# An antibody Fv against ribosomal protein L30

The starting design is an antibody Fv whose chains meet different parts of its target, 50S ribosomal protein L30 from a Candidatus Woesearchaeota archaeon.

Target sequence: MSKIIIVQIRGVIGVPKKIKDSLKHLKLGRVNACRVIDDSPAIQGVLDKVKHLITWGVGDDDTLKLLKERGEGPVFALHPPLKGYGRKGVKVPFAKGGAYGDRKDKINDLIKRML

Starting design: VH: EVQLQQSGPELVQPGASVKISCKTSGYDFTRSDMHWVKQSHGKSLEWIGGIDPETGKASYKQSFKDKATLTVDKSSSTAYMELNSLTSEDSAVYYCATNNLRYWGQGTLVTVSA VL: DILLTQSPAILSVSPGERVSFSCRASQSVDEDLHWFQQRINGSPRLLIEYASQLQSGIPSRFSGSGSGTDFTLTINSVESEDIADYYCQQDDDDTPTFGSGTKLEIK

Predicted structure:
Amino acid sequence: MSKIIIVQIRGVIGVPKKIKDSLKHLKLGRVNACRVIDDSPAIQGVLDKVKHLITWGVGDDDTLKLLKERGEGPVFALHPPLKGYGRKGVKVPFAKGGAYGDRKDKINDLIKRML
Amino acid sequence: EVQLQQSGPELVQPGASVKISCKTSGYDFTRSDMHWVKQSHGKSLEWIGGIDPETGKASYKQSFKDKATLTVDKSSSTAYMELNSLTSEDSAVYYCATNNLRYWGQGTLVTVSA
Amino acid sequence: DILLTQSPAILSVSPGERVSFSCRASQSVDEDLHWFQQRINGSPRLLIEYASQLQSGIPSRFSGSGSGTDFTLTINSVESEDIADYYCQQDDDDTPTFGSGTKLEIK
Repeated sequence: MSKIIIVQIRGVIGVPKKIKDSLKHLKLGRVNACRVIDDSPAIQGVLDKVKHLITWGVGDDDTLKLLKERGEGPVFALHPPLKGYGRKGVKVPFAKGGAYGDRKDKINDLIKRML
Repeated sequence: EVQLQQSGPELVQPGASVKISCKTSGYDFTRSDMHWVKQSHGKSLEWIGGIDPETGKASYKQSFKDKATLTVDKSSSTAYMELNSLTSEDSAVYYCATNNLRYWGQGTLVTVSA
Repeated sequence: DILLTQSPAILSVSPGERVSFSCRASQSVDEDLHWFQQRINGSPRLLIEYASQLQSGIPSRFSGSGSGTDFTLTINSVESEDIADYYCQQDDDDTPTFGSGTKLEIK
């Protein structure tokens, strides 16, 4: 069963209410908050709506184990990442060398730099 | 080491304005929202508003929308709060705080004389 | 705005005692409840994020629990350096709010 790890990478100041409400549905709201959830079409829709504020990907077993060592969840308060979220910053998609959006299995490397 | 250094205490007359600075170091200024918090003597903390330093876009608690103006200067990694039309009710310690309220300035005492 | 009510206003305990601080929210904030310490003449210090997650550098005698509307901060064995005011804070909605505070005194 695929687990999606989601990390909020931008704050909510100046963000429209509808986007903030969608982020709250993921139980996020603070930068560096991390959520683990089962993949589904409904969740993918929510991720797309708030994609500019988050990054996500498929969690591997090692990373999920490390997260559980920090607490029970459903939200994990992580440290800011060593070496940042992405070279071109949080306003550029991960696919273009930045930070936001789907980073697939590269989410696991990010999480390990936030522990 | 993350540091938020605020400007010094202010003694001002009613009706005046004051501009408090919050100079930051030890982190990427544009990466985290800056928040401002009021603490009147003997009372709890009250969120005034926050600003996204990258865009300059600010959000305010409704009661402070006509009282406070938040700005930033990216080149000096400094946030500012201006308080206008001061009254005795504005006398307080004002804090800047960032990184989900993890790092705080030392506070700036504003005293509005009668 | 979400009202956070802290009780009691003052806790007076002996060194080594276990103490608990209560925070109640006027509506559910899920786990979006955080705890701060403020010593006299000091700035607030973040102790706990997301109800129960102890911050780096905070002694393990501090712990937090709760979700929804009822939250508790606990110090298992109070030390003299713990003399301070303690505040809960939420940012589940658009306007962050702080509780009324509880003063911890050592008798």

Binder residues carry the prefix H: (heavy) or L: (light), target residues have none, and numbering is sequential along each chain. All structures and binding effects here are computed estimates, untested by experiment.

The heavy chain lies against the target loop at I13 and G14. R30 is surrounded by H:N100, L:H34, L:E49, L:Y50, L:Q89 and L:D91. Farther out, L:Q53 meets V75 through A77, while L:D92 and L:D94 pair with the helical lysines K24 and K20. Each mutant is compared with the parent, the best design so far.

## The heavy-chain loops and CDR-L2

Are H:N100S and L:Q53H together deleterious to binding?

Prediction: Yes, severely. In the parent, H:N100 hydrogen-bonds to R30 and the V31 backbone, and L:Q53 to the backbone of V75 and A77. Serine may be too short and histidine the wrong shape to replace these amides, but the mutant yields no reliable pose to check.

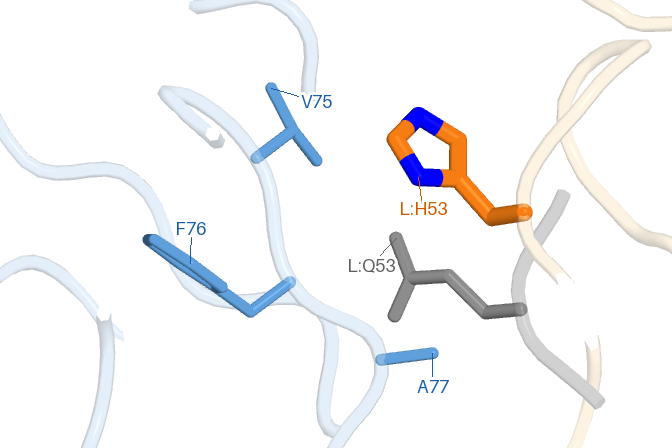
L:Q53H beside V75, F76 and A77, with the old side chain gray, the new one orange and target residues blue. Dashes in these pictures mark polar contacts in a single prediction; the discussion ignores those that don't recur across predictions.

Does binding go up, down or stay flat after H:E54D and H:N99D?

Prediction: Up. H:E54 only rests against K91, whereas the shorter aspartate adds a salt bridge. H:D99 grazes N32 and P80, and H:D52 gains a bridge to R10. Better charge pairing may explain the gain, though neither swap is isolated. Both enter the parent.

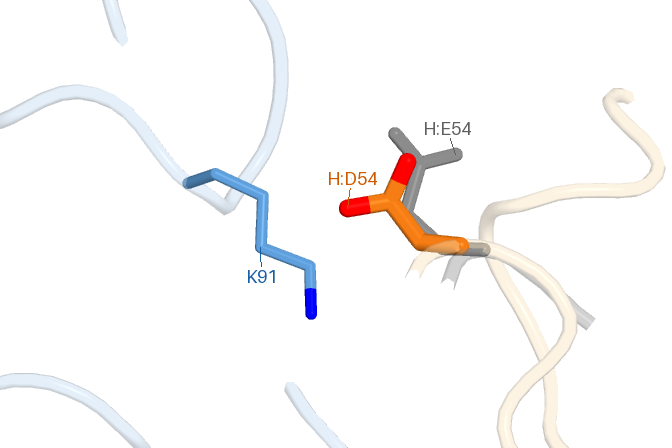
H:E54D beside K91.

Is combining H:D33E with L:Y50D good or bad for binding?

Prediction: Very bad, and the model cannot place the mutant with confidence. H:D33 normally hydrogen-bonds to the V12 and I13 backbone, while the L:Y50 ring lies against R30, A33, V75 and A77. A small acid is unlikely to replace that broad surface.

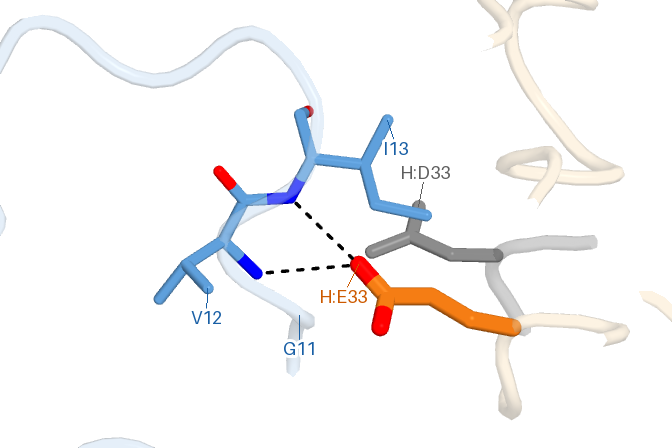
H:D33E beside G11, V12 and I13.

Is H:S32Q an improvement over the parent?

Prediction: Yes, and it is carried forward. Neither serine nor glutamine touches the target consistently, but H:D99 now packs against V31. The benefit may be indirect, arising from how the heavy-chain loops settle.

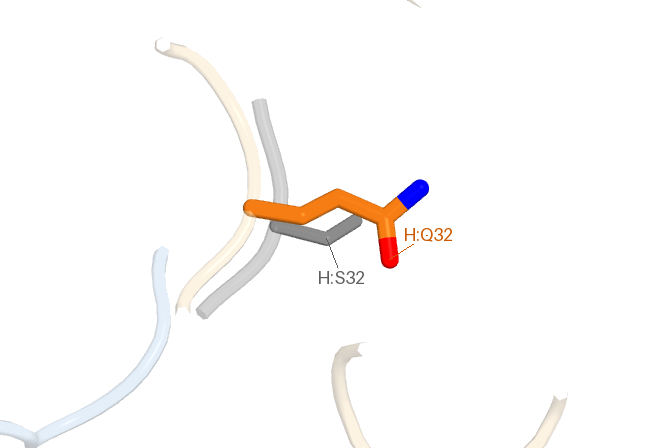
H:S32Q, with no target residue near enough to draw.

How do H:K57Y and H:N100D alter the interaction?

Prediction: It is greatly diminished. The tyrosine extends the contact at G14 to I13, but H:D100 trades the hold on R30 and V31 for a hydrogen bond to N32. L:E49 and L:Y50 also stop packing against R30. Unlike asparagine, aspartate has no side-chain donor for a backbone carbonyl, which may contribute.

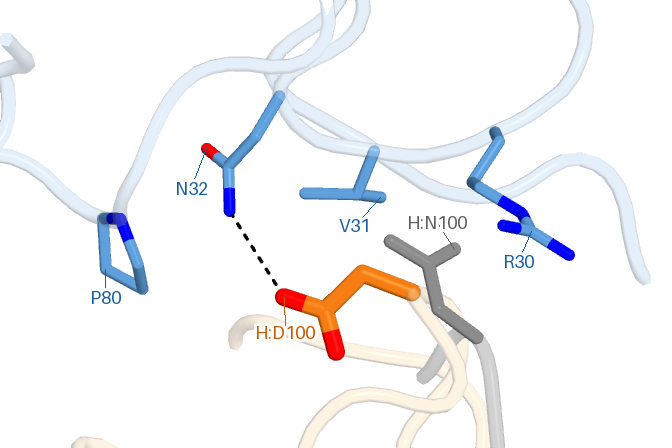
H:N100D among R30, V31, N32 and P80.

## Around the acidic contacts

Is the pair H:D54E and L:D92E deleterious?

Prediction: No, it is neutral, and the parent stays. H:E54 still touches K91 but loses the salt bridge, and L:E92 exchanges its bridge to K24 for a backbone hydrogen bond. Neither bridge appears essential, so the earlier gain cannot simply be credited to H:D54.

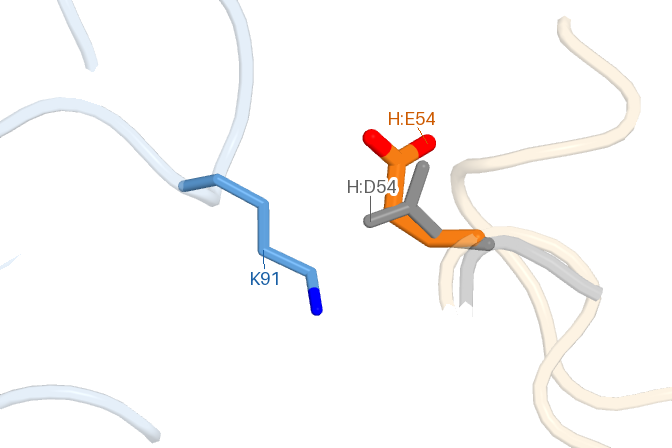
H:D54E beside K91.

Is binding up, down or flat after L:D91E?

Prediction: Flat, so the swap is not kept. Glutamate packs against R30 and forms a salt bridge just as aspartate does. The site seems to have room for an extra methylene when the charge is preserved.

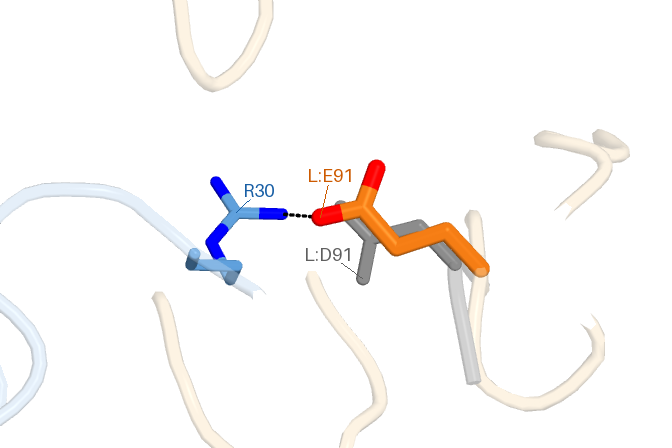
L:D91E beside R30.

Are H:D33E and L:Y50N together good or bad for binding?

Prediction: Very bad. H:E33 retains the contacts with G11, V12 and I13, but L:N50 only brushes a surface the tyrosine covers. The pose shifts, H:H35 leaves I13, and H:D52 loses its bridges to R10 and K91. The missing ring is a plausible cause, although H:D33E accompanies both replacements of L:Y50 and may share responsibility.

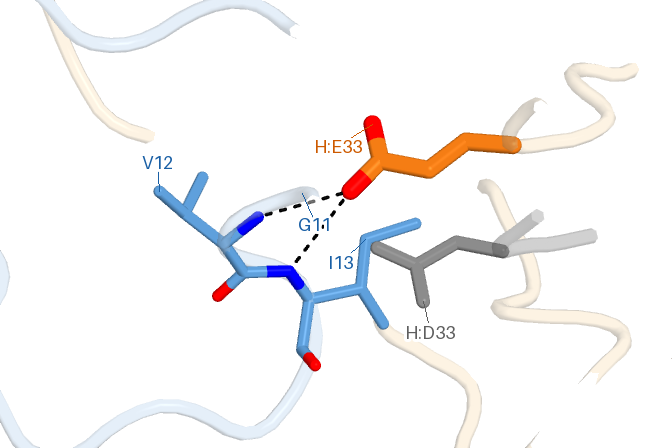
H:D33E beside G11, V12 and I13.

Does H:N100Y with L:D91N improve on the parent?

Prediction: No, it is a step backward. H:Y100 still leans on R30 but lacks the hydrogen bonds to R30 and V31, and uncharged L:N91 gives up the R30 salt bridge. H:D52 loses both its bridges too. A new hydrogen bond from L:Q89 to R30 apparently cannot compensate.

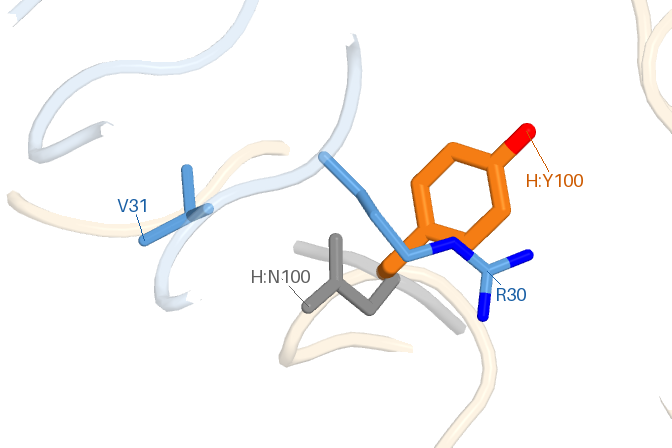
H:N100Y beside R30 and V31.

## Near I13 and V31

What does H:S59T do to the interaction?

Prediction: It leaves it essentially unaltered, and the parent stands. Threonine preserves the hydroxyl, the packing against I13 and the hydrogen bond to the G14 backbone. Its extra methyl brings no evident benefit.

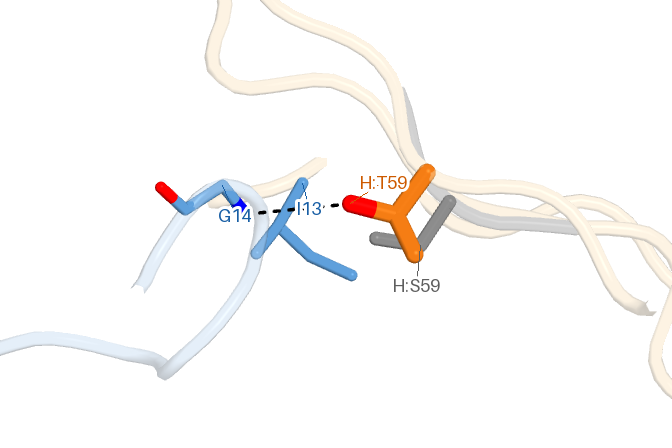
H:S59T beside I13 and G14.

Is H:D99F deleterious to binding?

Prediction: Yes, strongly. Aspartate sits against V31, whereas phenylalanine packs against P80. Neighboring H:N100 loses its hydrogen bond to the V31 backbone, and H:D52 its bridge to K91. Despite new contacts from H:R31 and H:R102, the bulky ring seems to disturb how CDR-H3 sits.

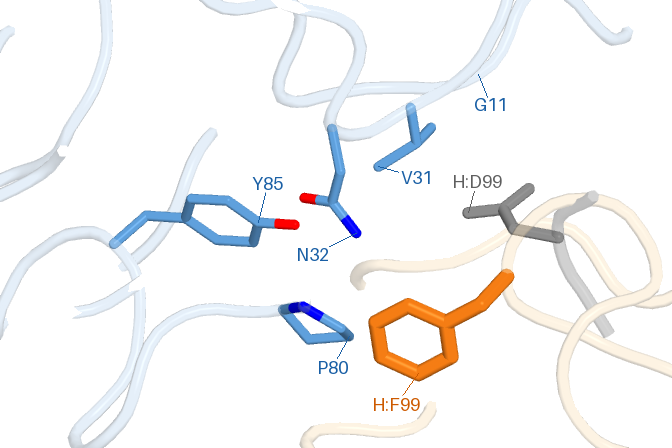
H:D99F among G11, V31, N32, P80 and Y85.

Does binding rise, fall or hold after H:T55L and H:N100H?

Prediction: It falls sharply, and no dependable pose emerges. H:T55 makes only glancing contact with K91, so losing the asparagine at R30 and V31 is the likelier cause. Serine, aspartate, tyrosine and histidine all fare worse at H:100, though always alongside another swap.

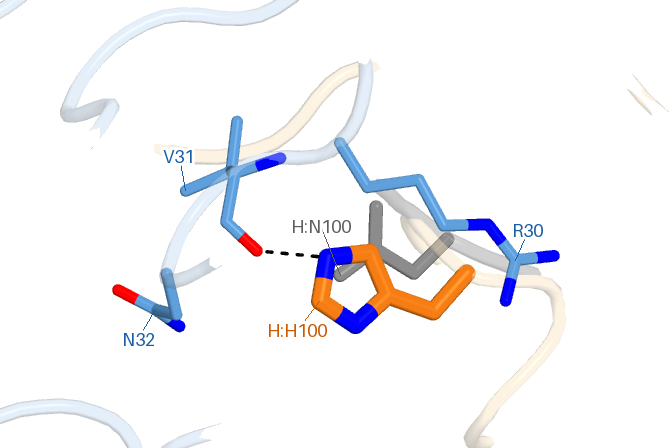
H:N100H among R30, V31 and N32.

Is H:G50S good or bad for binding?

Prediction: Very bad. H:G50 only skims I13, yet the serine mutant has no well-defined pose. Even a small side chain may crowd the space around I13 or strain a backbone shape that suits glycine. The contacts cannot settle which.

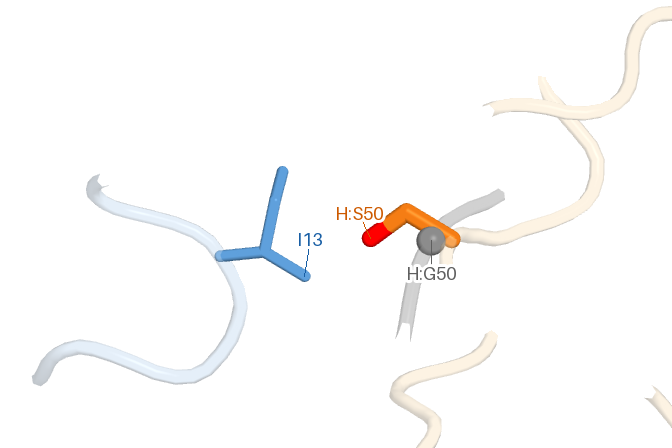
H:G50S beside I13.

## CDR-H1, CDR-H2 and the rim

Is the mutant with H:R31Q and L:E31Q an improvement?

Prediction: Yes, and it becomes the parent. H:R31 hovers near G86 and K88 through V90, whereas glutamine packs against G89 and hydrogen-bonds to the V90 backbone. A neutral amide may suit this lysine-bearing loop better than another positive charge. L:Q31 remains peripheral, near G73 and P74, while H:N100 gains packing with V31 and H:R102 with P80. The two swaps' contributions are not separated.

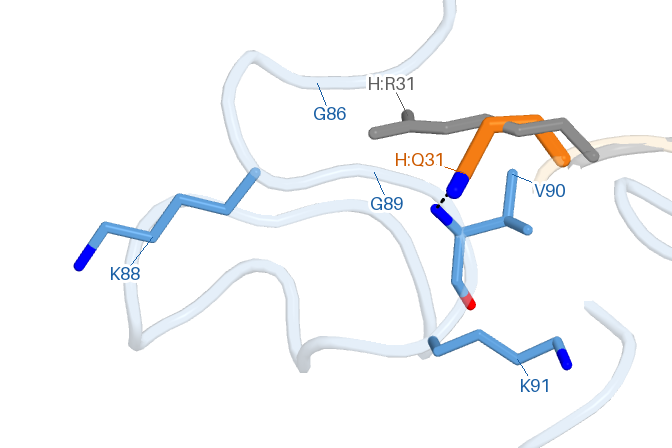
H:R31Q among G86, K88, G89, V90 and K91.

How do H:H35M and H:A58L change the interaction?

Prediction: It is much diminished. Methionine touches I13 as histidine does, and leucine, like alanine, scarcely reaches the target. H:K57 loses its hydrogen bond to G14, and H:Q31 moves its packing from G89 to V90. These modest changes do not fully explain so large a drop.

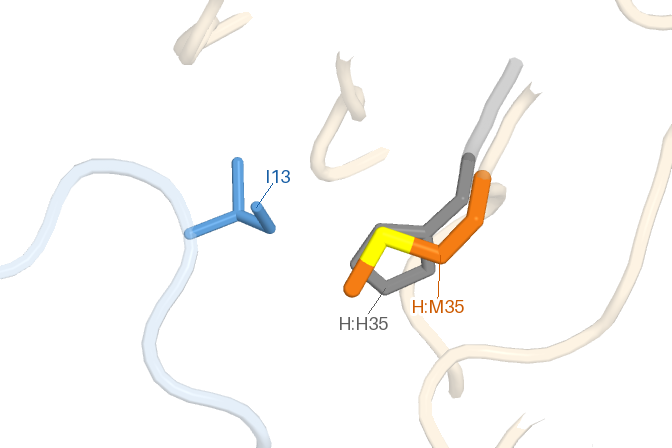
H:H35M beside I13.

Are H:S59K and H:R102E deleterious together?

Prediction: No, they are neutral, and neither is kept. H:K59 maintains the packing against I13 but brings a positive charge close to K20. H:E102 drops the arginine's contact with P80. Both positions appear tolerant, unless opposing effects cancel.

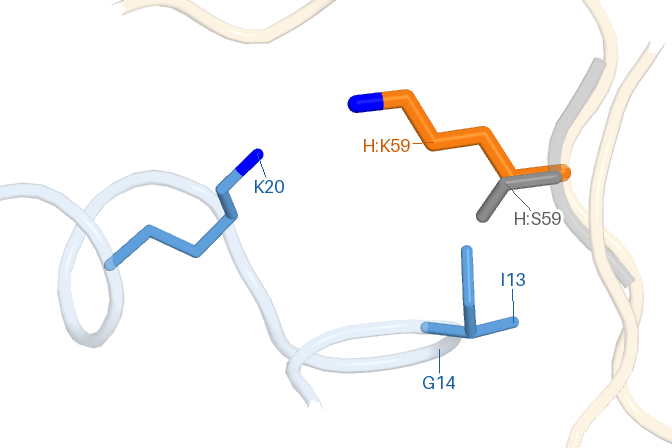
H:S59K among I13, G14 and K20.

## What the target wants

The best design carries H:R31Q, H:S32Q, H:E54D, H:N99D and L:E31Q. It has a confidently modeled interface and is predicted to bind far better than the start.

Final design: VH: EVQLQQSGPELVQPGASVKISCKTSGYDFTQQDMHWVKQSHGKSLEWIGGIDPDTGKASYKQSFKDKATLTVDKSSSTAYMELNSLTSEDSAVYYCATDNLRYWGQGTLVTVSA VL: DILLTQSPAILSVSPGERVSFSCRASQSVDQDLHWFQQRINGSPRLLIEYASQLQSGIPSRFSGSGSGTDFTLTINSVESEDIADYYCQQDDDDTPTFGSGTKLEIK

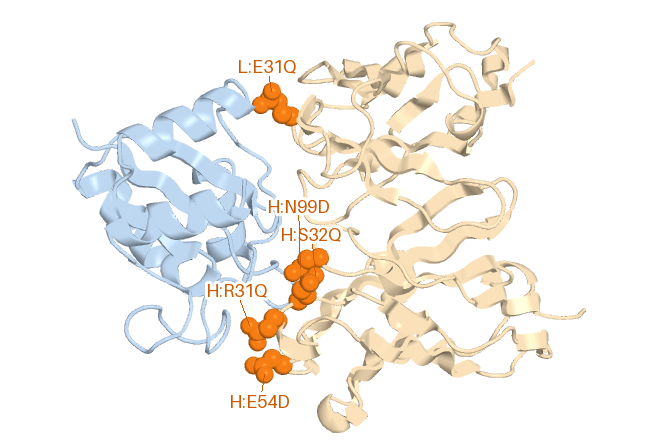
The whole final complex, with the target pale blue, the binder pale orange and side chains that differ from the start as orange spheres.

The predictions favor enclosing R30 with acids at L:49 and L:91, histidine at L:34, tyrosine at L:50 and asparagine at H:100. Either acid serves at L:91. Around I13, they favor keeping H:D33, H:H35 and H:G50, while H:59 accepts some variety.

Exposed target backbone is matched by polar side chains: H:D33 at V12 and I13, H:K57 at G14, L:Q53 at V75 and A77, and H:Q31 at V90. Glutamine at H:32 seems to help indirectly. Acids at H:52, H:54, L:92 and L:94 complement R10, K91, K24 and K20, though some of these bridges look dispensable.

The clearest things to avoid, judging by single swaps, are a bulky ring at H:99 and even a small side chain at H:50. Paired swaps also argue against replacing H:N100 or giving up the ring of L:Y50.